# Mutating a minibinder against a flavin reductase

The target was a flavin reductase from Micromonosporaceae.

Target sequence, possibly one domain of the protein: MRPLWRCRVCGAQWPCQPARLALLVEYRADRTALLIYLSILMAEASAQLSQLNGSADAEDLIERFLSWARAR

Starting binder sequence: MSKKKLSKEERKEIVKIVKQVFEVWEEALEKLDESLEKGRDISKALDKIQDQVDILEDYIDEMDDDLKDELKDDFKRFKKKLKKLKKKAD

Predicted starting complex, target first:
């Protein structure tokens, strides 16, 4: 999935819905650890996608990586 | 591997991302402080956050020198909070 941040199985932007579910299950006892993990991935993706596309909307990345995990 | 100079707009967006990361990490420190008050061992979690701070700092350093300078105080502030909690947990 790096550096394009797309799921090789389904072709959607990572984290795809199956990946989100798997992460919620894996981190079900430690949502804080999940958010720390996702926040560093978001920063990595921001840098890599900015290099590839020349644009990386912060609000889109925050929703993509963090919002679905905070709400649950 | 190597990064060209970022545009002004790109730096603004990355700064927003990094500030959001610090918001997440500061909330994590608050929850760890609560766990410490309940008598729980938080040393492993603090070490993990320290590792992630180092990783983020390396990403910023590779991206752009102006970006590094712009976020320098934010890193310093968070590292002080982390060090204070580590000392309390010690």
């Amino acid at each position: 999935m790096r550096p394009l941040w797309r799921c090789r199985v389904c072709g959607a932007q990572w984290p795809c819905q199956p990946a989100r579910l798997a992460l919620l299950v894996e981190y079900r006892a430690d949502r804080t650890a999940l958010l720390i993990y996702l926040s560093i991935l978001m920063a990595e993706a921001s840098a890599q996608l900015s290099q590839l596309n020349g644009s990386a909307d912060a609000e889109d990345l925050i929703e993509r990586f963090l919002s679905w995990a905070r709400a649950r | 591997m190597s990064k060209k100079k970022l545009s002004k707009e790109e730096r603004k967006e990355i700064v927003k991302i990094v500030k959001q990361v610090f918001e997440v990490w500061e909330e994590a420190l608050e929850k760890l402080d609560e766990s410490l008050e309940k008598g729980r061992d938080i040393s492993k979690a603090l070490d993990k956050i320290q590792d992630q701070v180092d990783i983020l700092e390396d990403y910023i350093d590779e991206m752009d020198d102006d970006l590094k300078d712009e976020l320098k105080d934010d890193f310093k502030r968070f590292k002080k909070k982390l060090k204070k909690l580590k000392k309390k947990a010690d």

All structures and binding outcomes described here were predicted computationally, and none was measured.

## The binder's first helix and target Ala58

The first variant was Lys16Gly/Ile49Val. Binder Lys16 had rested against target Ala58, and Ile49, on the binder's second helix, against target Ile36. Predicted affinity fell sharply, and the binder could not be placed reliably. Glycine may have destabilized the first helix, and valine may have reached the target less well, but the two effects could not be separated.

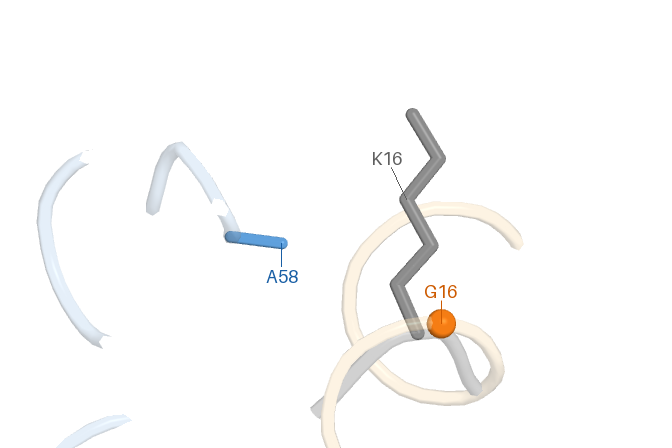
Lys16Gly laid onto the earlier pose near target Ala58, with the old side chain gray, the new one orange and the target blue. Throughout, dashed lines are the polar contacts of just the one model drawn; only those that persist from model to model count as bonds in the text.

Lys16Met/Gln20Arg, also made from the starting design, changed the same lysine and binder Gln20, which lay against target Met42 and Ile62. This variant was predicted to bind more weakly. It had no dependable pose, though a charged arginine would plausibly sit poorly on those nonpolar side chains.

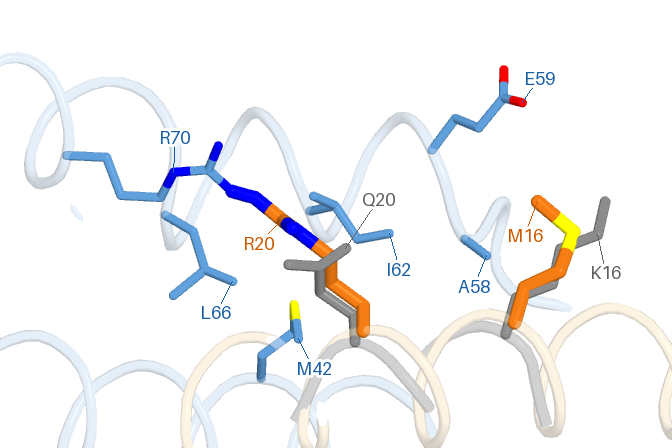
Gln20Arg and Lys16Met with target Met42, Ala58, Glu59 and Ile62.

Ile17His/Trp25His replaced two hydrophobic residues. Binder Ile17 had nestled among target Met42, Ala43, Ser46, Ala58 and Leu61, while binder Trp25 covered target Ile36 and Ile40 and hydrogen-bonded to target Ser39. The variant was far inferior by the score. No convincing complex emerged, probably because the more polar histidine could not replace the hydrophobic packing at one or both sites.

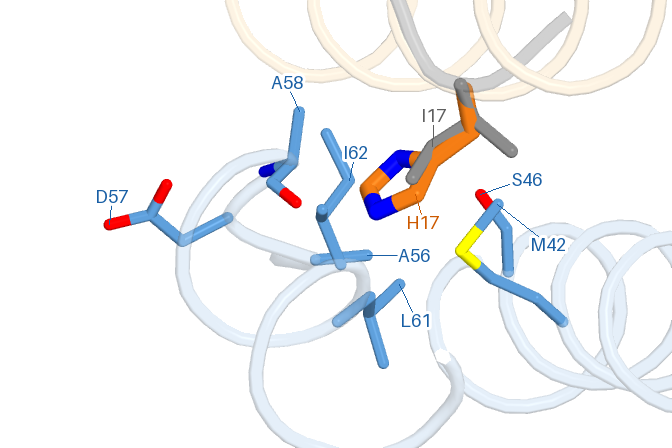
Ile17His laid onto the earlier pose among target Met42, Ser46, Ala58 and Leu61.

In Lys3Phe/Glu13Asn, the old binder lysine had only grazed target Gln51, while the glutamate hydrogen-bonded to the backbone of target Ala58 and sat near target Asp57. Predicted affinity rose, and this became the running best. Binder Asn13 kept the hydrogen bond and packed against target Asp57 and Ala58, whereas binder Phe3 remained peripheral. Relief of repulsion between two negative charges is the likeliest reason, although neither mutation was tested alone.

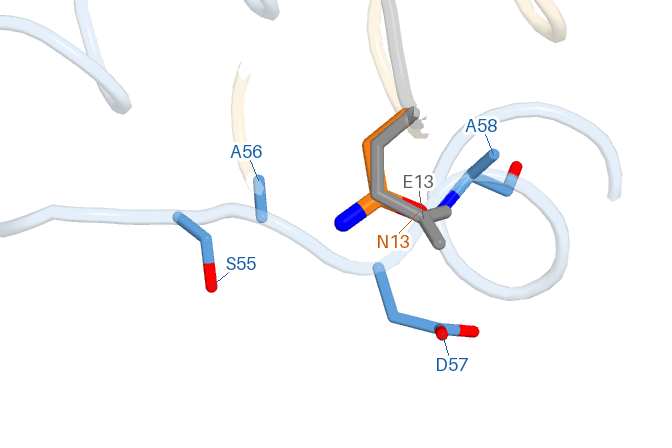
Glu13Asn beside target Ala56, Asp57 and Ala58.

Asn13Tyr/Ile14Leu changed that new asparagine along with binder Ile14, which brushed target Ser46 and Ser50. Predicted affinity was lower than for the running best. The pose was too uncertain to show contacts, but a tyrosine ring may have been too bulky so close to the target backbone.

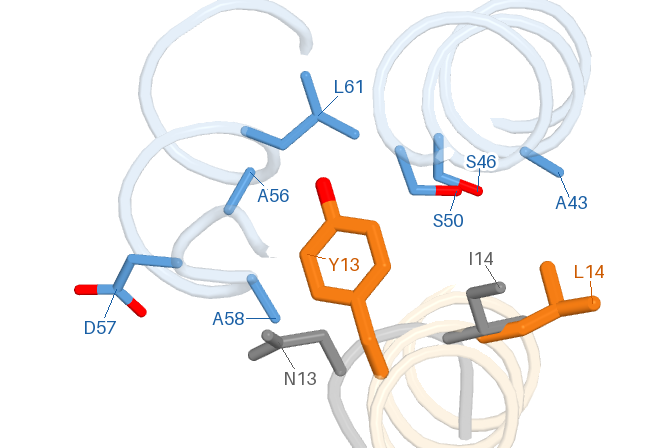
Asn13Tyr and Ile14Leu with target Ser46, Ser50, Asp57 and Ala58.

## Along the target helix from Thr32 to Gln51

Met1Ser/Ile17Val/Tyr59Phe altered the binder's first residue, which had no lasting contact, its Ile17 beside target Met42, and its Tyr59, which touched target Ile40 and hydrogen-bonded to target Glu44. The modelled interface improved, and all three mutations were carried forward. Binder Val17 kept the isoleucine's partners except target Leu61. Binder Phe59 lay on target Glu44 and Ala47 without the hydrogen bond, and binder Ile55 left target Ile40. The smaller side chains may have let the helices settle more comfortably, though the contacts do not clearly explain the gain.

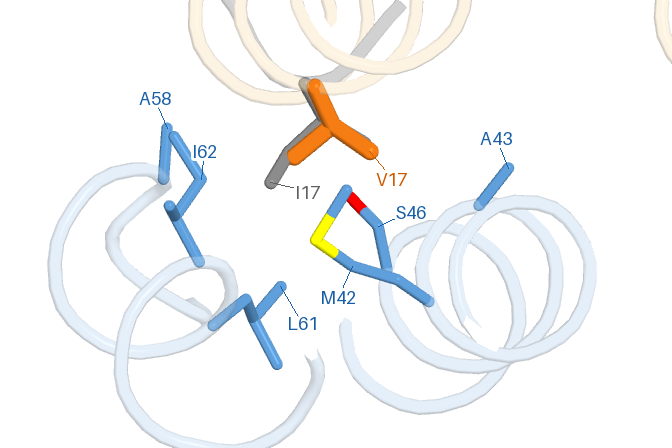
Ile17Val among target Met42, Ala43, Ser46 and Ala58.

Next came Glu27Gln/Gln52Phe/Phe59His. Binder Glu27 had formed a salt bridge with target Arg70, binder Gln52 had touched target Ile36 and Ile40, and binder Phe59 had covered target Glu44 and Ala47. Predicted affinity fell. Binder Phe52 still met both isoleucines, but the new glutamine and histidine made no stable contact, so losing the salt bridge, the aromatic packing or both was the probable cost. A new hydrogen bond from binder Lys4 to the backbone of target Ser50 apparently did not compensate.

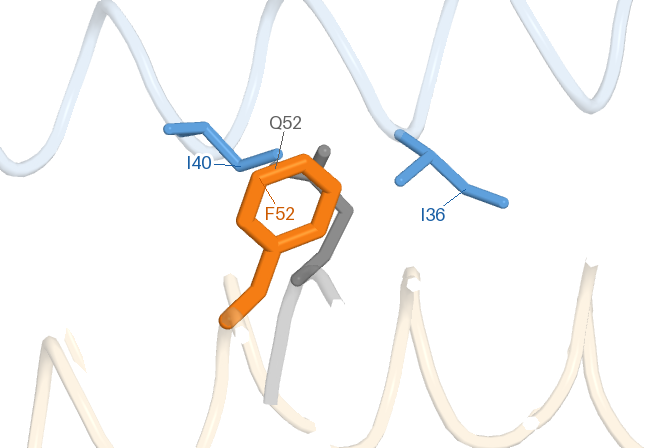
Gln52Phe beside target Ile36 and Ile40.

Lys4Gln/Val24Gln changed a binder loop residue that leaned on target Gln51 and hydrogen-bonded to it through its own backbone, plus a valine resting on target Leu35. The modelled interface deteriorated markedly. Binder Gln4 scarcely reached target Gln51, binder Gln24 hydrogen-bonded to target Arg70, and binder Trp25 lost its bond to target Ser39. A longer, polar residue at binder position 24 may have disturbed the surrounding packing by more than its new bond was worth.

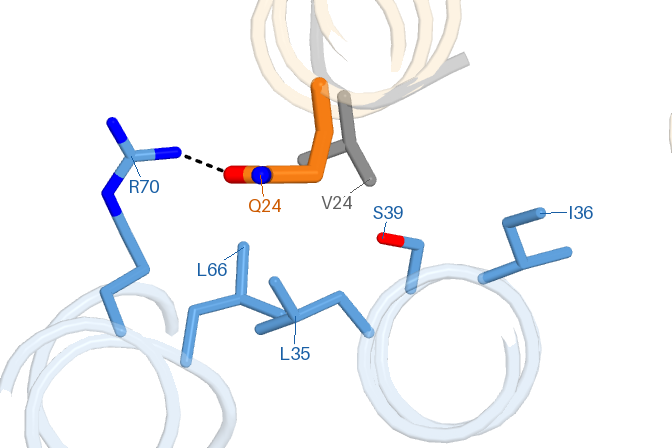
Val24Gln with target Leu35, Ser39 and Arg70.

Glu10Ala/Val17Leu/Val24Ala replaced binder Glu10, which touched target Ser50, and the binder valines facing target Met42 and Leu35. This variant was predicted to bind far more weakly, and its position on the target was unresolved. Leucine branches farther from the backbone than valine or isoleucine and may have fitted poorly, while the alanines may have left gaps.

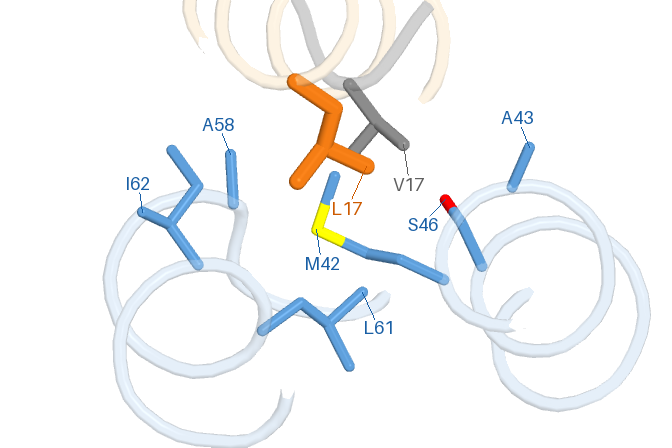
Val17Leu among target Met42, Ala43, Ser46 and Leu61.

## The rim near target Ser50

In Lys4Met/Glu10Lys/Met63Leu, the outgoing binder residues had touched target Gln51, Ser50 and Ala47, respectively. Predicted affinity was essentially unchanged, and the running best was retained. Binder Lys10 hydrogen-bonded to target Asn53 and the backbone of target Ser50, binder Leu63 stayed on target Ala47, and binder Val24 gained target Ser39. Meanwhile, binder Met4 and Gln52 lost their packing, so gains and losses may have cancelled.

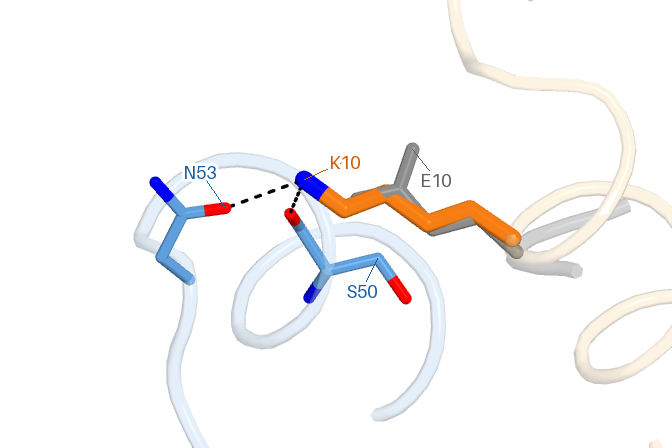
Glu10Lys beside target Ser50 and Asn53.

Glu10His/Glu27Leu/Lys31Ala changed the binder glutamates facing target Ser50 and Arg70, along with a lysine that skimmed target Thr32. It was inferior by the score. Binder His10 bonded to the backbone of target Ser50, but binder Leu27 and Ala31 found no regular partner. As with Glu27Gln, the missing salt bridge is a plausible cause.

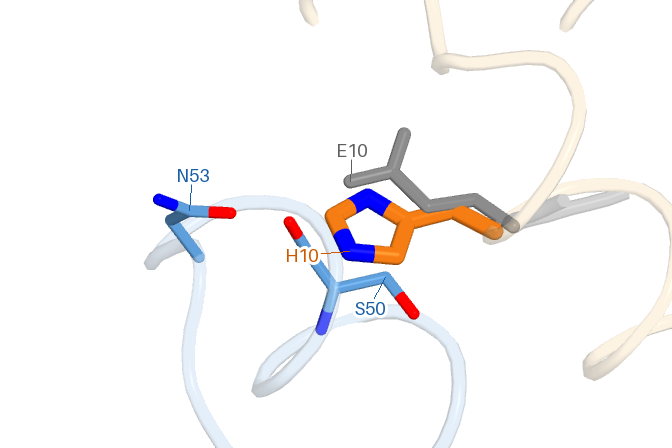
Glu10His beside target Ser50 and Asn53.

## The patch around target Met42 and Ile62

Lys16Arg/Gln20Val revisited two binder positions. The lysine now touched target Ala58 and formed a salt bridge with target Glu59, while the glutamine lay on target Met42 and Ile62. The variant was predicted to bind more tightly and became the running best. Both new residues kept those partners, although binder Gln52 loosened from target Ile36 and Ile40. Valine probably suited the nonpolar patch better than an amide did, and arginine, which preserved the positive charge, may also have contributed.

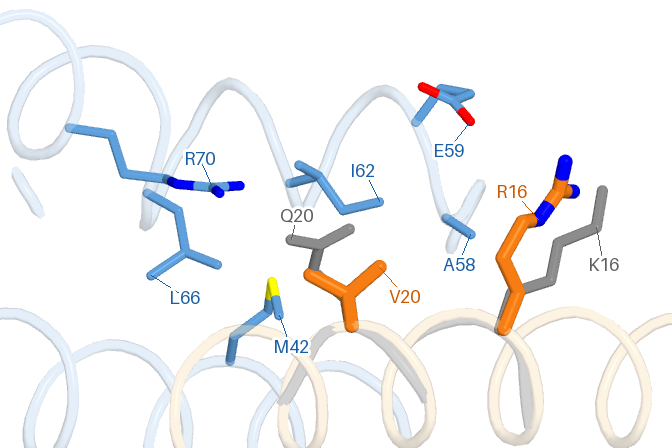
Gln20Val and Lys16Arg with target Met42, Ala58, Glu59 and Ile62.

Lys4Ile/Val20Leu enlarged that valine and replaced the binder lysine hydrogen-bonded to target Gln51. Predicted affinity fell steeply. Binder Leu20 additionally reached target Leu66, but binder Phe3 and Ile4 came away from target Gln51, and binder Asn13 lost its packing on target Asp57 and its bond to target Ala58. Lys4Met had been tolerated in an earlier combination, so the larger leucine shifting the helix is a reasonable, unproven explanation.

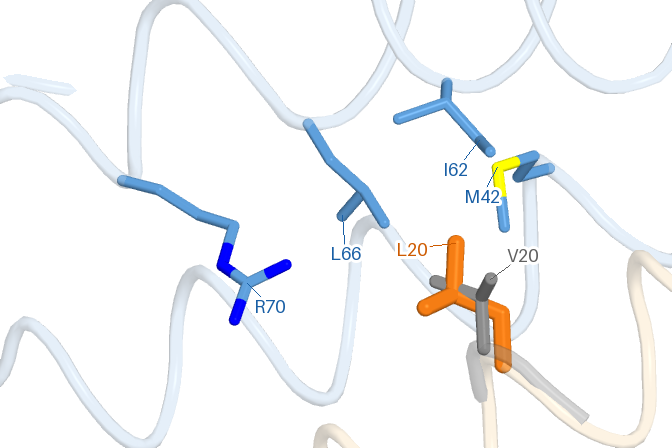
Val20Leu with target Met42, Ile62 and Leu66.

In Val21Ile/Gln52Met, the old binder valine had sat on target Ser39, and the glutamine had lightly touched target Ile36 and Ile40. The modelled interface deteriorated. Binder Ile21 added target Met42 and Ala43, and binder Met52 packed against both isoleucines, but binder Val17 lost target Ala43 and Ser46, and binder Glu10 lost target Ser50. Extra bulk may have bought local packing at the expense of the fit farther along the helix.

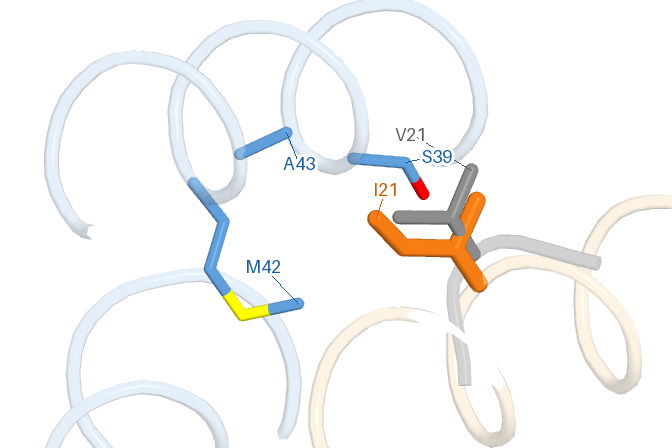
Val21Ile beside target Ser39, Met42 and Ala43.

## The ends and flanks of the interface

Glu10Gln/Lys31Glu/Ile55Lys changed a binder glutamate lying on target Ser50 and Gly54, the lysine grazing target Thr32, and an isoleucine without a persistent contact. Predicted affinity was higher, making this the running best. Binder Gln10 hydrogen-bonded to the backbone of target Ser50, binder Glu31 bonded to target Thr32, and binder Lys55 just reached target Ile40. The binder's opening loop also changed partners: its Phe3 and Lys4 left target Gln51, the phenylalanine moving to target Ala47, and its Leu6 met target Ser50 and Gln51. Securing both ends of the first helix may have helped, but the bond to target Ser50 had appeared before without an overall gain.

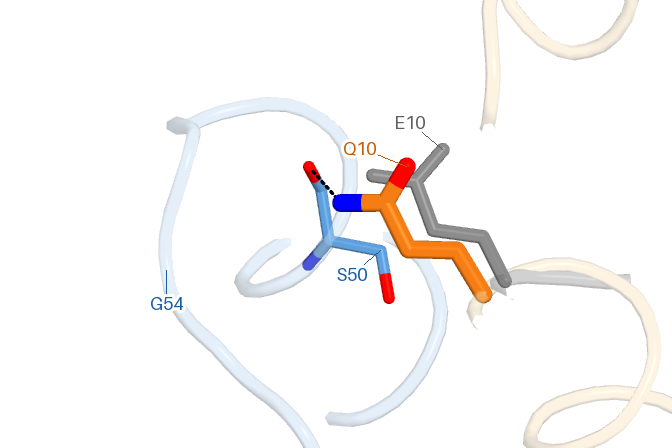
Glu10Gln beside target Ser50 and Gly54.

Asp51Asn/Asp64Asn neutralized two binder aspartates, one in the second helix and one in a loop, neither in sustained contact with the target. The variant was inferior by the score. The asparagines did not engage the target either. Binder Phe3 and Leu6 lost their packing, while binder Gln10 gained target Gly54 and binder Met63 gained target Ala47. Contacts at the mutated sites do not explain the result.

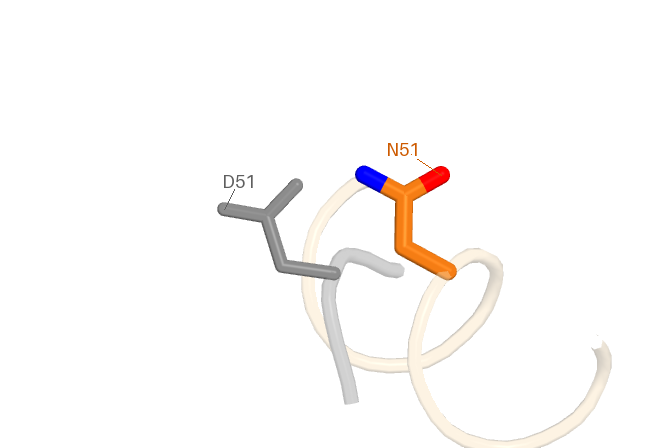
Asp51Asn, with no target residue near enough to draw.

## What this target wants from a binder

The best design overall came from Glu10Gln/Lys31Glu/Ile55Lys and also carried Lys3Phe/Glu13Asn, Met1Ser/Ile17Val/Tyr59Phe and Lys16Arg/Gln20Val. It was far superior to the starting design by the score, and its interface was predicted with confidence.

Final binder sequence: SSFKKLSKEQRKNIVRVVKVVFEVWEEALEELDESLEKGRDISKALDKIQDQVDKLEDFIDEMDDDLKDELKDDFKRFKKKLKKLKKKAD

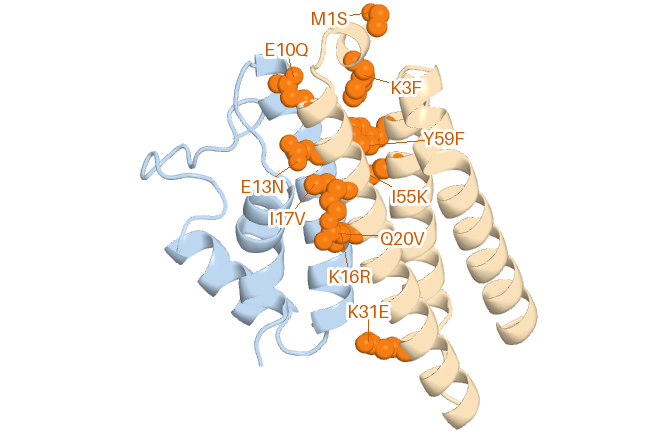
The final complex, with the target pale blue, the binder pale orange and side chains that differ from the start as orange spheres.

Because mutations were always made in groups, the preferences at single positions are inferences. The predictions favor a first helix with compact hydrophobic side chains, namely valines at binder positions 17, 20, 21 and 24, facing the surface around target Leu35, Ser39, Met42, Ala43 and Ile62. Beside these, they favor binder Trp25 on target Ile36 and Ile40, with its hydrogen bond to target Ser39, and binder Phe59 on target Ala43, Glu44 and Ala47.

Around this core, the predictions favor matched polar groups: a small neutral amide at binder position 13 beside target Asp57, a positive charge at 16 for target Glu59, a negative charge at 27 for target Arg70, and hydrogen-bonding side chains at 10 and 31 for target Ser50 and Thr32. They disfavor glycine at binder position 16, removing the salt bridge at 27, and replacing the core residues with polar or bulkier ones, even when a larger side chain adds contacts of its own.